Engineer: The target is a DUF86 domain-containing protein from Bacteroidota, possibly just one domain of it: MFKQDDIANLENIIWAIEKIENSLSSVSNIDELEENEEKYDSVIVKLMNIGESASNISDELKRKKSNVDWKGMYKMRNIIAHSYHKVDVNIIWDIAKNELPIDKKHVSDILKEIDSNG

The starting design is a 72-residue minibinder: MDEWEKTSEQLEFLKKVAEENGLPELAKEIEAALALLEASEPIRSPALAEYFQDKVEFFREKLQRALEEQAQ

The predicted pose of the binder on its target:
């Protein structure tokens, strides 16, 4: 059913999302994020971690949990990793505020299902 | 019609169908993708264009499954 590597990758996705949420809890707007290079870089690294973990999820789990946009998570990581310049802060802000809560809910539901069966 | 405008229209259509069929959570997910598309428009690149076209297909499939579930 679920491989041990899948559980670890799901947990890493949640961990990285929560780290981003914590980093941004003191940031009121996009300009504040753009001006804080340390927080900006930390969010970038965590977004890449999310995508890498998503790419390592087994094909079987991805098929069973097709309500999660696994492909999107990985493709965004590739976009970030291959930028010669800083990724546009507007993209980072929108991902963190609008996409990650959706991803967190879906991944959290998978982990809850695993715990219920455990 | 350019690729970004076409993608926006596709997502808006899917959002409207989700709203009309009592799927407000899916509509919220599509709205999040529309917001990111708007934020990405000034920078547009082939990789971003592909990302959003994959989003269109993802939401089309998810919407189709949700509608089929309602028909049961």
């Amino acid at each position: 059913m679920f491989k041990q590597d899948d559980i670890a990758n799901l947990e890493n996705i949640i961990w990285a999302i929560e780290k981003i949420e914590n980093s941004l809890s003191s940031v009121s707007n996009i300009d504040e994020l753009e001006e804080n290079e340390e927080k900006y870089d930390s969010v970038i690294v965590k977004l890449m971690n999310i995508g890498e973990s998503a790419s390592n999820i087994s094909d079987e789990l991805k098929r069973k949990k097709s309500n999660v946009d696994w492909k999107g998570m990985y493709k965004m990581r590739n976009i970030i990793a291959h930028s010669y310049h800083k990724v546009d802060v507007n993209i980072i802000w929108d991902i963190a505020k609008n996409e990650l809560p959706i991803d967190k809910k879906h991944v959290s539901d998978i982990l809850k299902e695993i715990d219920s069966n455990g | 019609m350019d690729e970004w405008e076409k993608t926006s229209e596709q997502l808006e259509f899917l959002k409207k169908v989700a709203e009309e069929n009592g799927l407000p959570e899916l509509a919220k997910e599509i709205e999040a993708a529309l917001a990111l598309l708007e934020a990405s428009e000034p920078i547009r690149s082939p990789a971003l264009a592909e990302y959003f076209q994959d989003k269109v297909e993802f939401f089309r499939e998810k919407l189709q499954r949700a509608l089929e579930e309602q028909a049961q």

How does it sit?

Analyst: Every structure and outcome here comes from computational prediction of the interface, not from measurement. The binder uses its second and third helices. On helix 2, E29, A32, L36, A39 and I43 run along the target from H106 and I102, past I95 and I91, to D88. On helix 3, A47, L48 and Y51 gather around target I79, while E50, D54 and K55 pair with opposite charges. Binder F58, K62 and R65 follow the target's loop from S66 to D69.

Engineer: Should the E29R variant be considered a downgrade from the starting design?

Analyst: Yes, a large predicted downgrade. On helix 2, E29 lies against target I102 and hydrogen-bonds to target H106. With arginine, no reliable bound arrangement emerges. A longer, positive side chain probably cannot replace glutamate as the histidine's partner. The start remains the parent, the design that changes are made on and compared with.

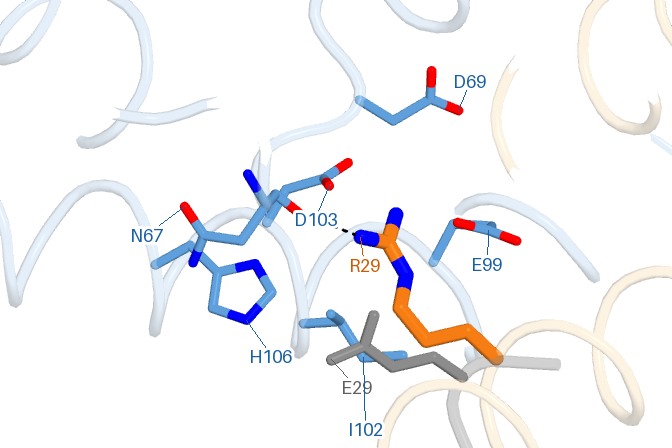
E29R near target I102 and H106, with the old side chain gray, the new one orange and target residues blue. Only one of the repeated predictions is pictured each time, with dashes for its possible hydrogen bonds; the description keeps to bonds found in a majority of the models.

Engineer: I43R: keep or toss, binding-wise?

Analyst: Keep; predicted binding improves. At the end of helix 2, isoleucine touches target D88 and I91. Arginine stays against D88, and binder S40 takes up contact with I91. A positive side chain plausibly suits the acidic neighbour better than a hydrocarbon does. This variant becomes the parent.

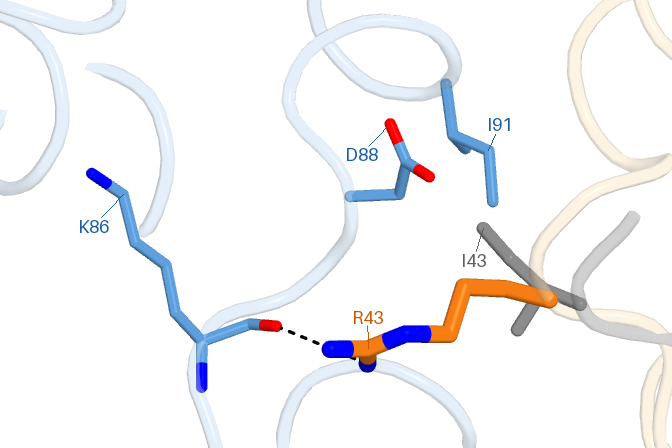
I43R with target K86, D88 and I91.

Engineer: Would you expect S40F to destabilise the complex?

Analyst: Yes, it is likely destabilised, and severely. The small serine on helix 2 rests against target I91, whereas the phenylalanine variant has no dependable docking. A hydrophobic neighbour might seem to invite a ring, but there may be too little room.

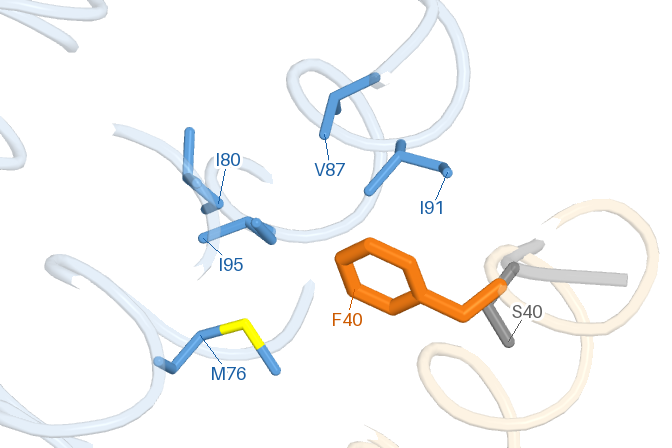
S40F with target M76, I80, V87, I91 and I95.

Engineer: Would a variant with K6V and A35S be preferred over the parent?

Analyst: Yes, it is predicted to bind far better. Position 6, on helix 1, has no lasting contact with the target as either residue. On helix 2, A35 only grazes target D94 and N98, while serine hydrogen-bonds to both. Adding a hydroxyl within reach of those polar groups is the likelier explanation, though the changes are not separated. Both carry forward.

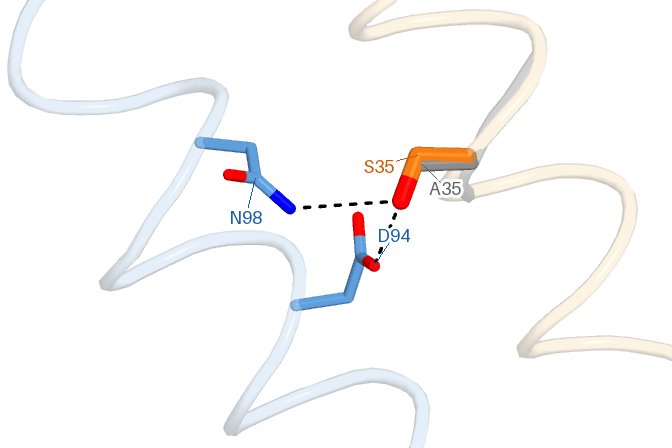
A35S with target D94 and N98.

Engineer: If we make E29Q and K55F, do we lose affinity?

Analyst: Yes, predicted affinity falls sharply, and the binder finds no convincing placement. Glutamine keeps the length of E29 but removes its charge beside target H106. On helix 3, phenylalanine cannot reproduce the salt bridges from K55 to target D69 and E99. Either loss could be responsible.

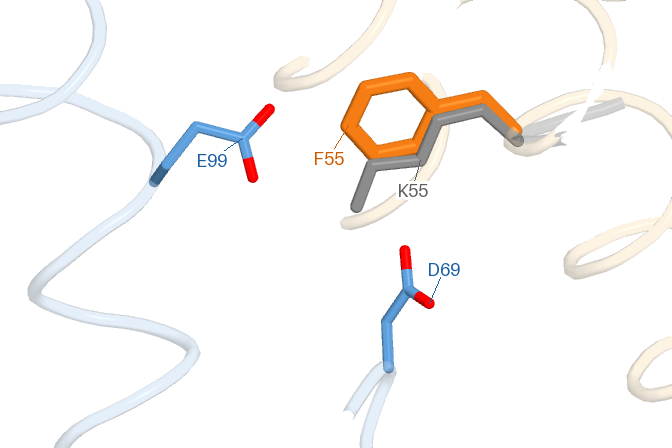
K55F with target D69 and E99, the variant laid onto the earlier design's pose.

Engineer: Is L36V with R65Y a downgrade?

Analyst: Yes, a major one in the predictions. In the parent, L36 nestles against target I91, D94 and I95 from the middle of helix 2, and its backbone hydrogen-bonds to D94. R65, on helix 3, hydrogen-bonds to target S66, including its backbone. Valine shortens the hydrophobic reach and tyrosine replaces a flexible donor with a stiff ring. No trustworthy complex results, and this pair cannot tell us which matters more.

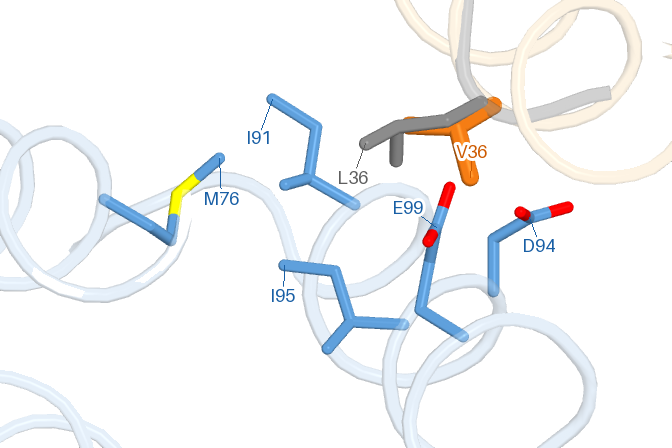
L36V with target M76, I91, D94, I95 and E99, the variant laid onto the earlier design's pose.

Engineer: Keep or toss A33V with A39K?

Analyst: Toss; modelled binding is far worse. Both are on helix 2, where position 33 just brushes target E99 before and after. A39 touches target N90 and D94, while lysine gives up N90 and forms a salt bridge with D94. Elsewhere, binder K55 loses its bridge to target E99, and binder E50 no longer nestles against target K75. The new charge pair may come at the expense of the wider fit, though the valine could also contribute.

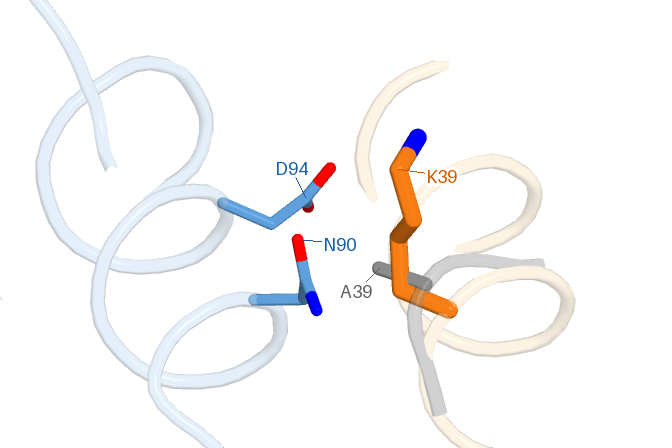
A39K with target N90 and D94.

Engineer: Would L48M with D54N destabilise the complex?

Analyst: Yes, it is likely less stable, by a moderate margin. Both sit on helix 3. Methionine keeps the leucine's contact with target I79. Asparagine still touches target K75, but trades the aspartate's salt bridges with target K71 and K75 for a hydrogen bond to target D69. Binder A39 also loses target N90, and binder E50 its close fit against K75. Removing a negative charge between lysines is a plausible cause, though it is not isolated.

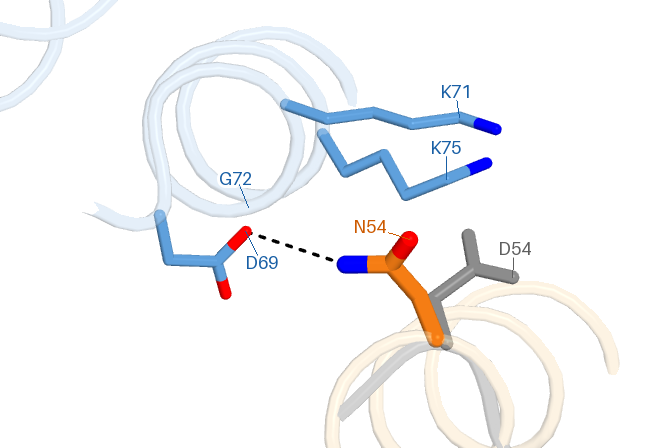
D54N with target D69, K71, G72 and K75.

Engineer: Would E29V with L36Y be preferred for engaging the target?

Analyst: No, the parent is predicted to bind far better, and the variant has no credible binding geometry. Valine cannot supply the hydrogen bond from E29 to target H106. Tyrosine puts a large ring where L36 fits against target I91 and I95, which may crowd them. Either could undo the fit.

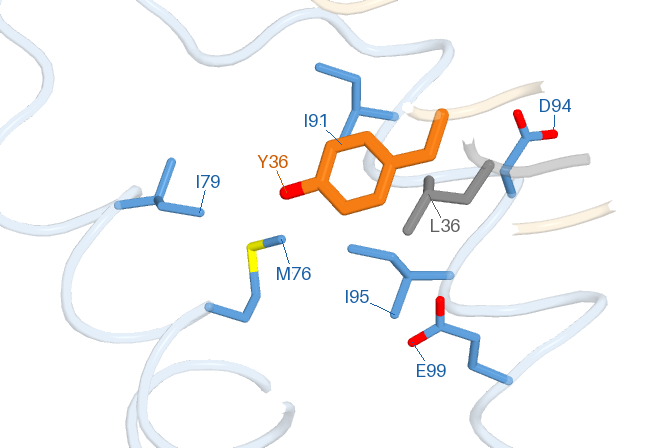
L36Y with target M76, I79, I91, D94, I95 and E99.

Engineer: Do we lose affinity with L36V alone?

Analyst: Yes, predicted affinity drops steeply. The binder still docks, and valine touches target D94, I95 and E99, but the contact with target I91 and the backbone hydrogen bond to D94 are gone. A new hydrogen bond from binder Y51 to target E99 does not compensate. Leucine's extra reach seems important, and the earlier pair need not have included R65Y to fare badly.

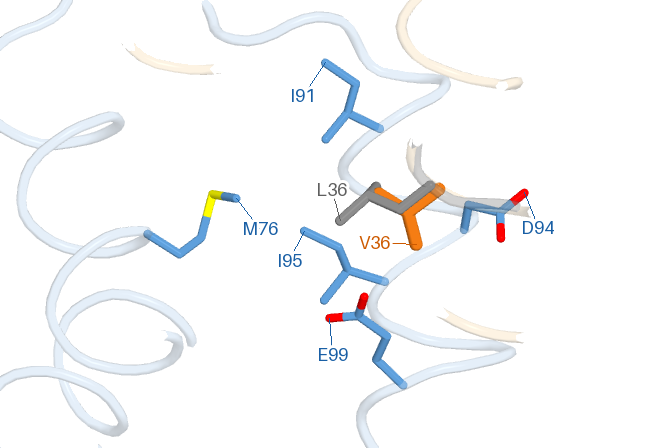
L36V with target M76, I91, D94, I95 and E99.

Engineer: Should E29A count as a downgrade?

Analyst: Yes, a large predicted one, with no reliable docking. Alanine offers little to target I102 and has no side-chain partner for target H106. Since a small, neutral residue also fares badly, arginine's bulk and charge cannot be the whole story. The glutamate's own interactions appear to matter.

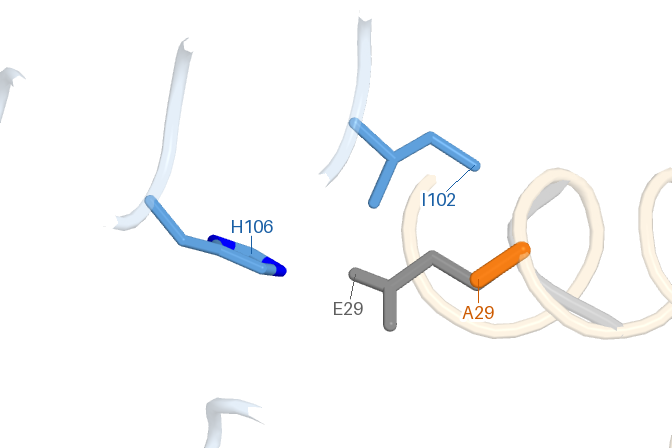
E29A with target I102 and H106, the variant laid onto the earlier design's pose.

Engineer: A32H with K55H: keep or toss?

Analyst: Toss; computed binding worsens greatly and the placement becomes uncertain. On helix 2, A32 sits against target N98, where a ring may not fit. At 55, histidine is shorter than lysine and mostly neutral, so it is probably a poor partner for target D69 and E99. Their separate effects are unknown.

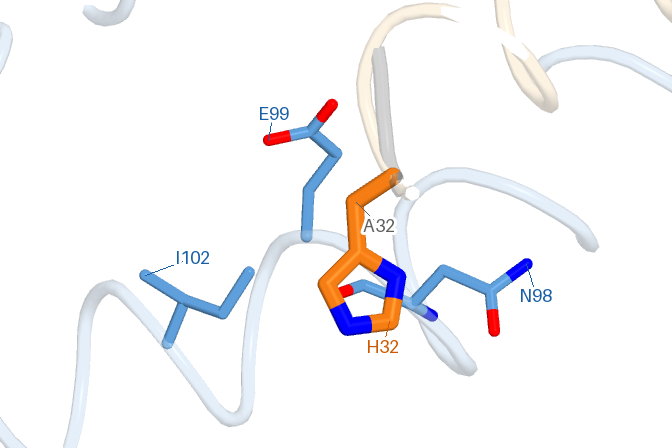
A32H with target N98, E99 and I102, the variant laid onto the earlier design's pose.

Engineer: Would you expect E29N with R43K to destabilise the complex?

Analyst: Yes, it is likely much less stable, with no well-defined bound arrangement. Asparagine is neutral and shorter than glutamate, so it may fall short of target H106. Lysine keeps a positive charge for target D88. The earlier results make position 29 the stronger suspect, without clearing the lysine.

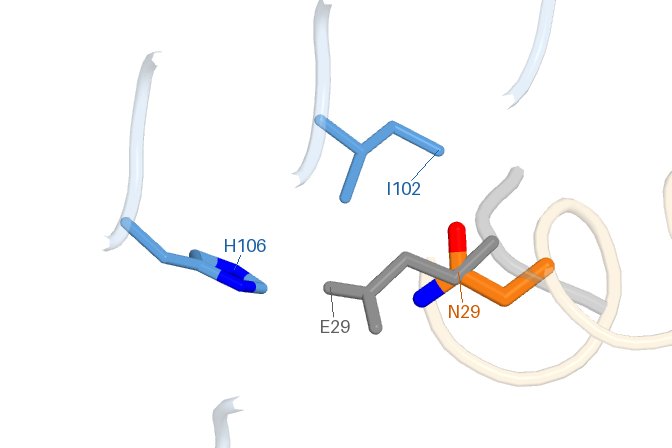
E29N with target I102 and H106.

Engineer: Would L48F with K55R be preferred over the parent?

Analyst: No, the parent binds far better in the predictions. The variant docks differently. Binder position 48 leaves target I79 for target D41, V45, M48 and Y84. Position 55 leaves target D69 and E99 for a salt bridge with target E52, close to the like charge of target R77. Both changes keep the chemical class but add bulk, which may disturb the original fit. The contacts don't reveal which prompts the move.

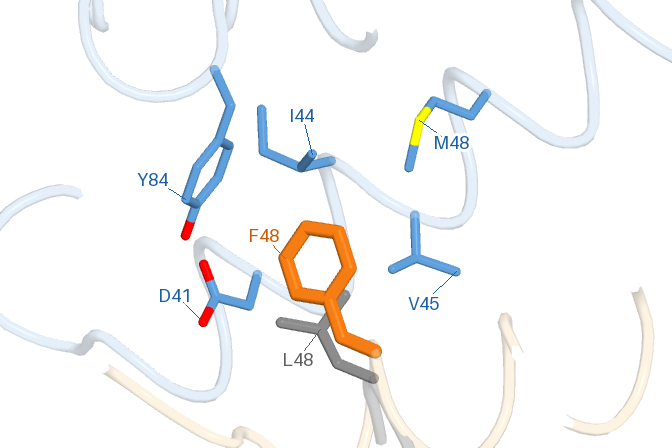
L48F with target D41, I44, V45, M48 and Y84, the old binder laid onto the new pose.

Engineer: If we make A39V and S45N, do we lose affinity?

Analyst: No, we are predicted to gain it. Valine keeps the alanine's contacts with target N90 and D94 and adds target I91. In the loop between helices 2 and 3, S45 has no lasting contact, and asparagine only skims target I79. The backbone of binder A33 gains a hydrogen bond to target E99.

There are losses too: binder Y51 lets go of target I79, D54 fits less closely against target K75, and K55 drops its bridge to target E99. A compact hydrophobic group beside I91 may outweigh these, but neither change is isolated. Both enter the parent.

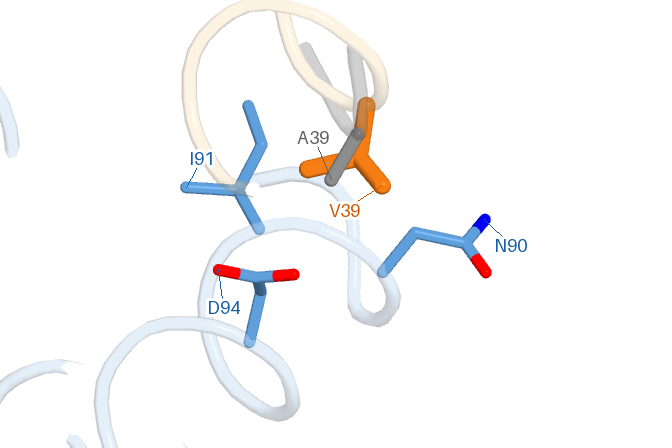
A39V with target N90, I91 and D94.

Engineer: Is V39P with L48F a downgrade?

Analyst: Yes, a big predicted downgrade. Phenylalanine stays at target I79 this time and adds target M76, V87 and I91. Binder D54 also settles against target K71, and K55 regains its bridge to target E99. But proline loses the valine's contacts, binder S40 and R43 come away from target I91 and D88, and the L36 backbone loses its bond to target D94. Proline may distort helix 2, or the ring may push it away.

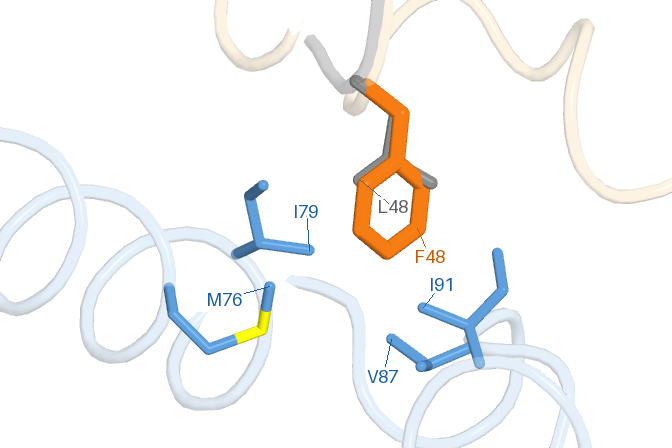
L48F with target M76, I79, V87 and I91.

Engineer: Keep or toss Y51L with D54G?

Analyst: Toss; predicted binding is moderately worse. On helix 3, Y51 covers target G72 and M76, while leucine meets target K75, M76 and I79. Glycine gives up the salt bridges to target K71 and K75 and may loosen the helix. Binder L36 gains contact with target E99, but A33 loses its backbone bond there and K55 fits less closely against target D69. As with D54N, the missing charge is a plausible but unisolated cause.

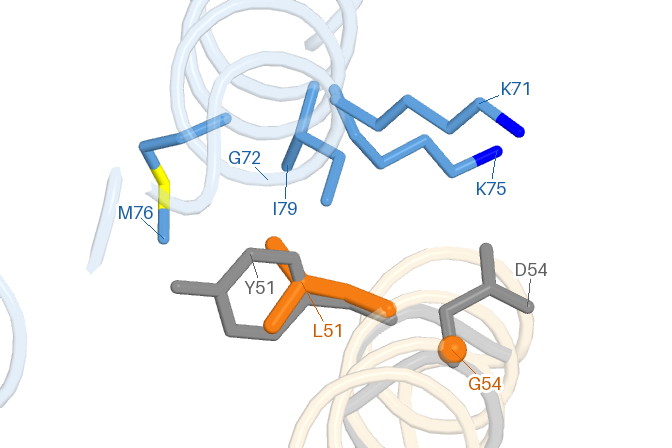
Y51L and D54G with target K71, G72, K75, M76 and I79.

Engineer: Which design comes out best overall?

Analyst: The one carrying K6V, A35S, A39V, I43R and S45N: MDEWEVTSEQLEFLKKVAEENGLPELAKEIEAALSLLEVSEPRRNPALAEYFQDKVEFFREKLQRALEEQAQ

It is predicted to bind far better than the start, with a confidently modelled interface in which binder R43 forms a salt bridge with target D88.

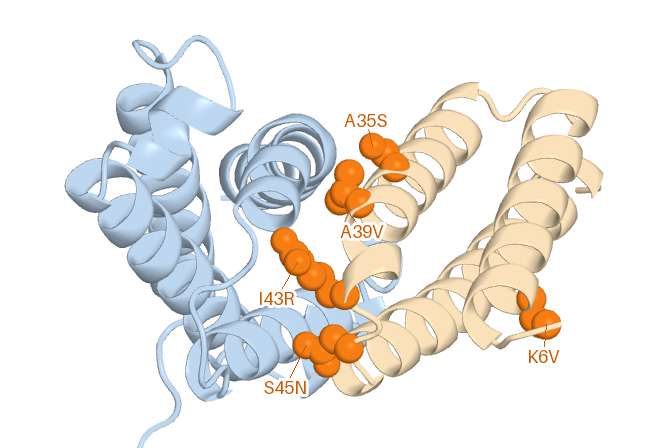
The whole final complex, with the target pale blue, the binder pale orange and side chains that differ from the start as orange spheres.

Engineer: So what does this target want from a binder?

Analyst: On helix 2, the predictions favor glutamate at 29 for target H106 and I102, leucine at 36 for target I91 and I95, a small residue at 40, and arginine at 43 for target D88. Each is supported by a single change. Paired changes suggest serine at 35 for target D94 and N98, and valine at 39 beside target I91.

On helix 3, with less direct evidence, they favor leucine at 48 against target I79, tyrosine at 51 over target G72 and M76, aspartate at 54 for target K71 and K75, and lysine at 55 for target D69. Binder F58, K62 and R65 line the target's loop, though their individual worth is unknown.

The predictions argue against replacing binder E29, shortening L36 or putting a ring at 40. More tentatively, they disfavor lysine or proline at 39, rings at 32 or 48, and removing the charges at 54 and 55. A new contact seems to help only when the wider fit survives.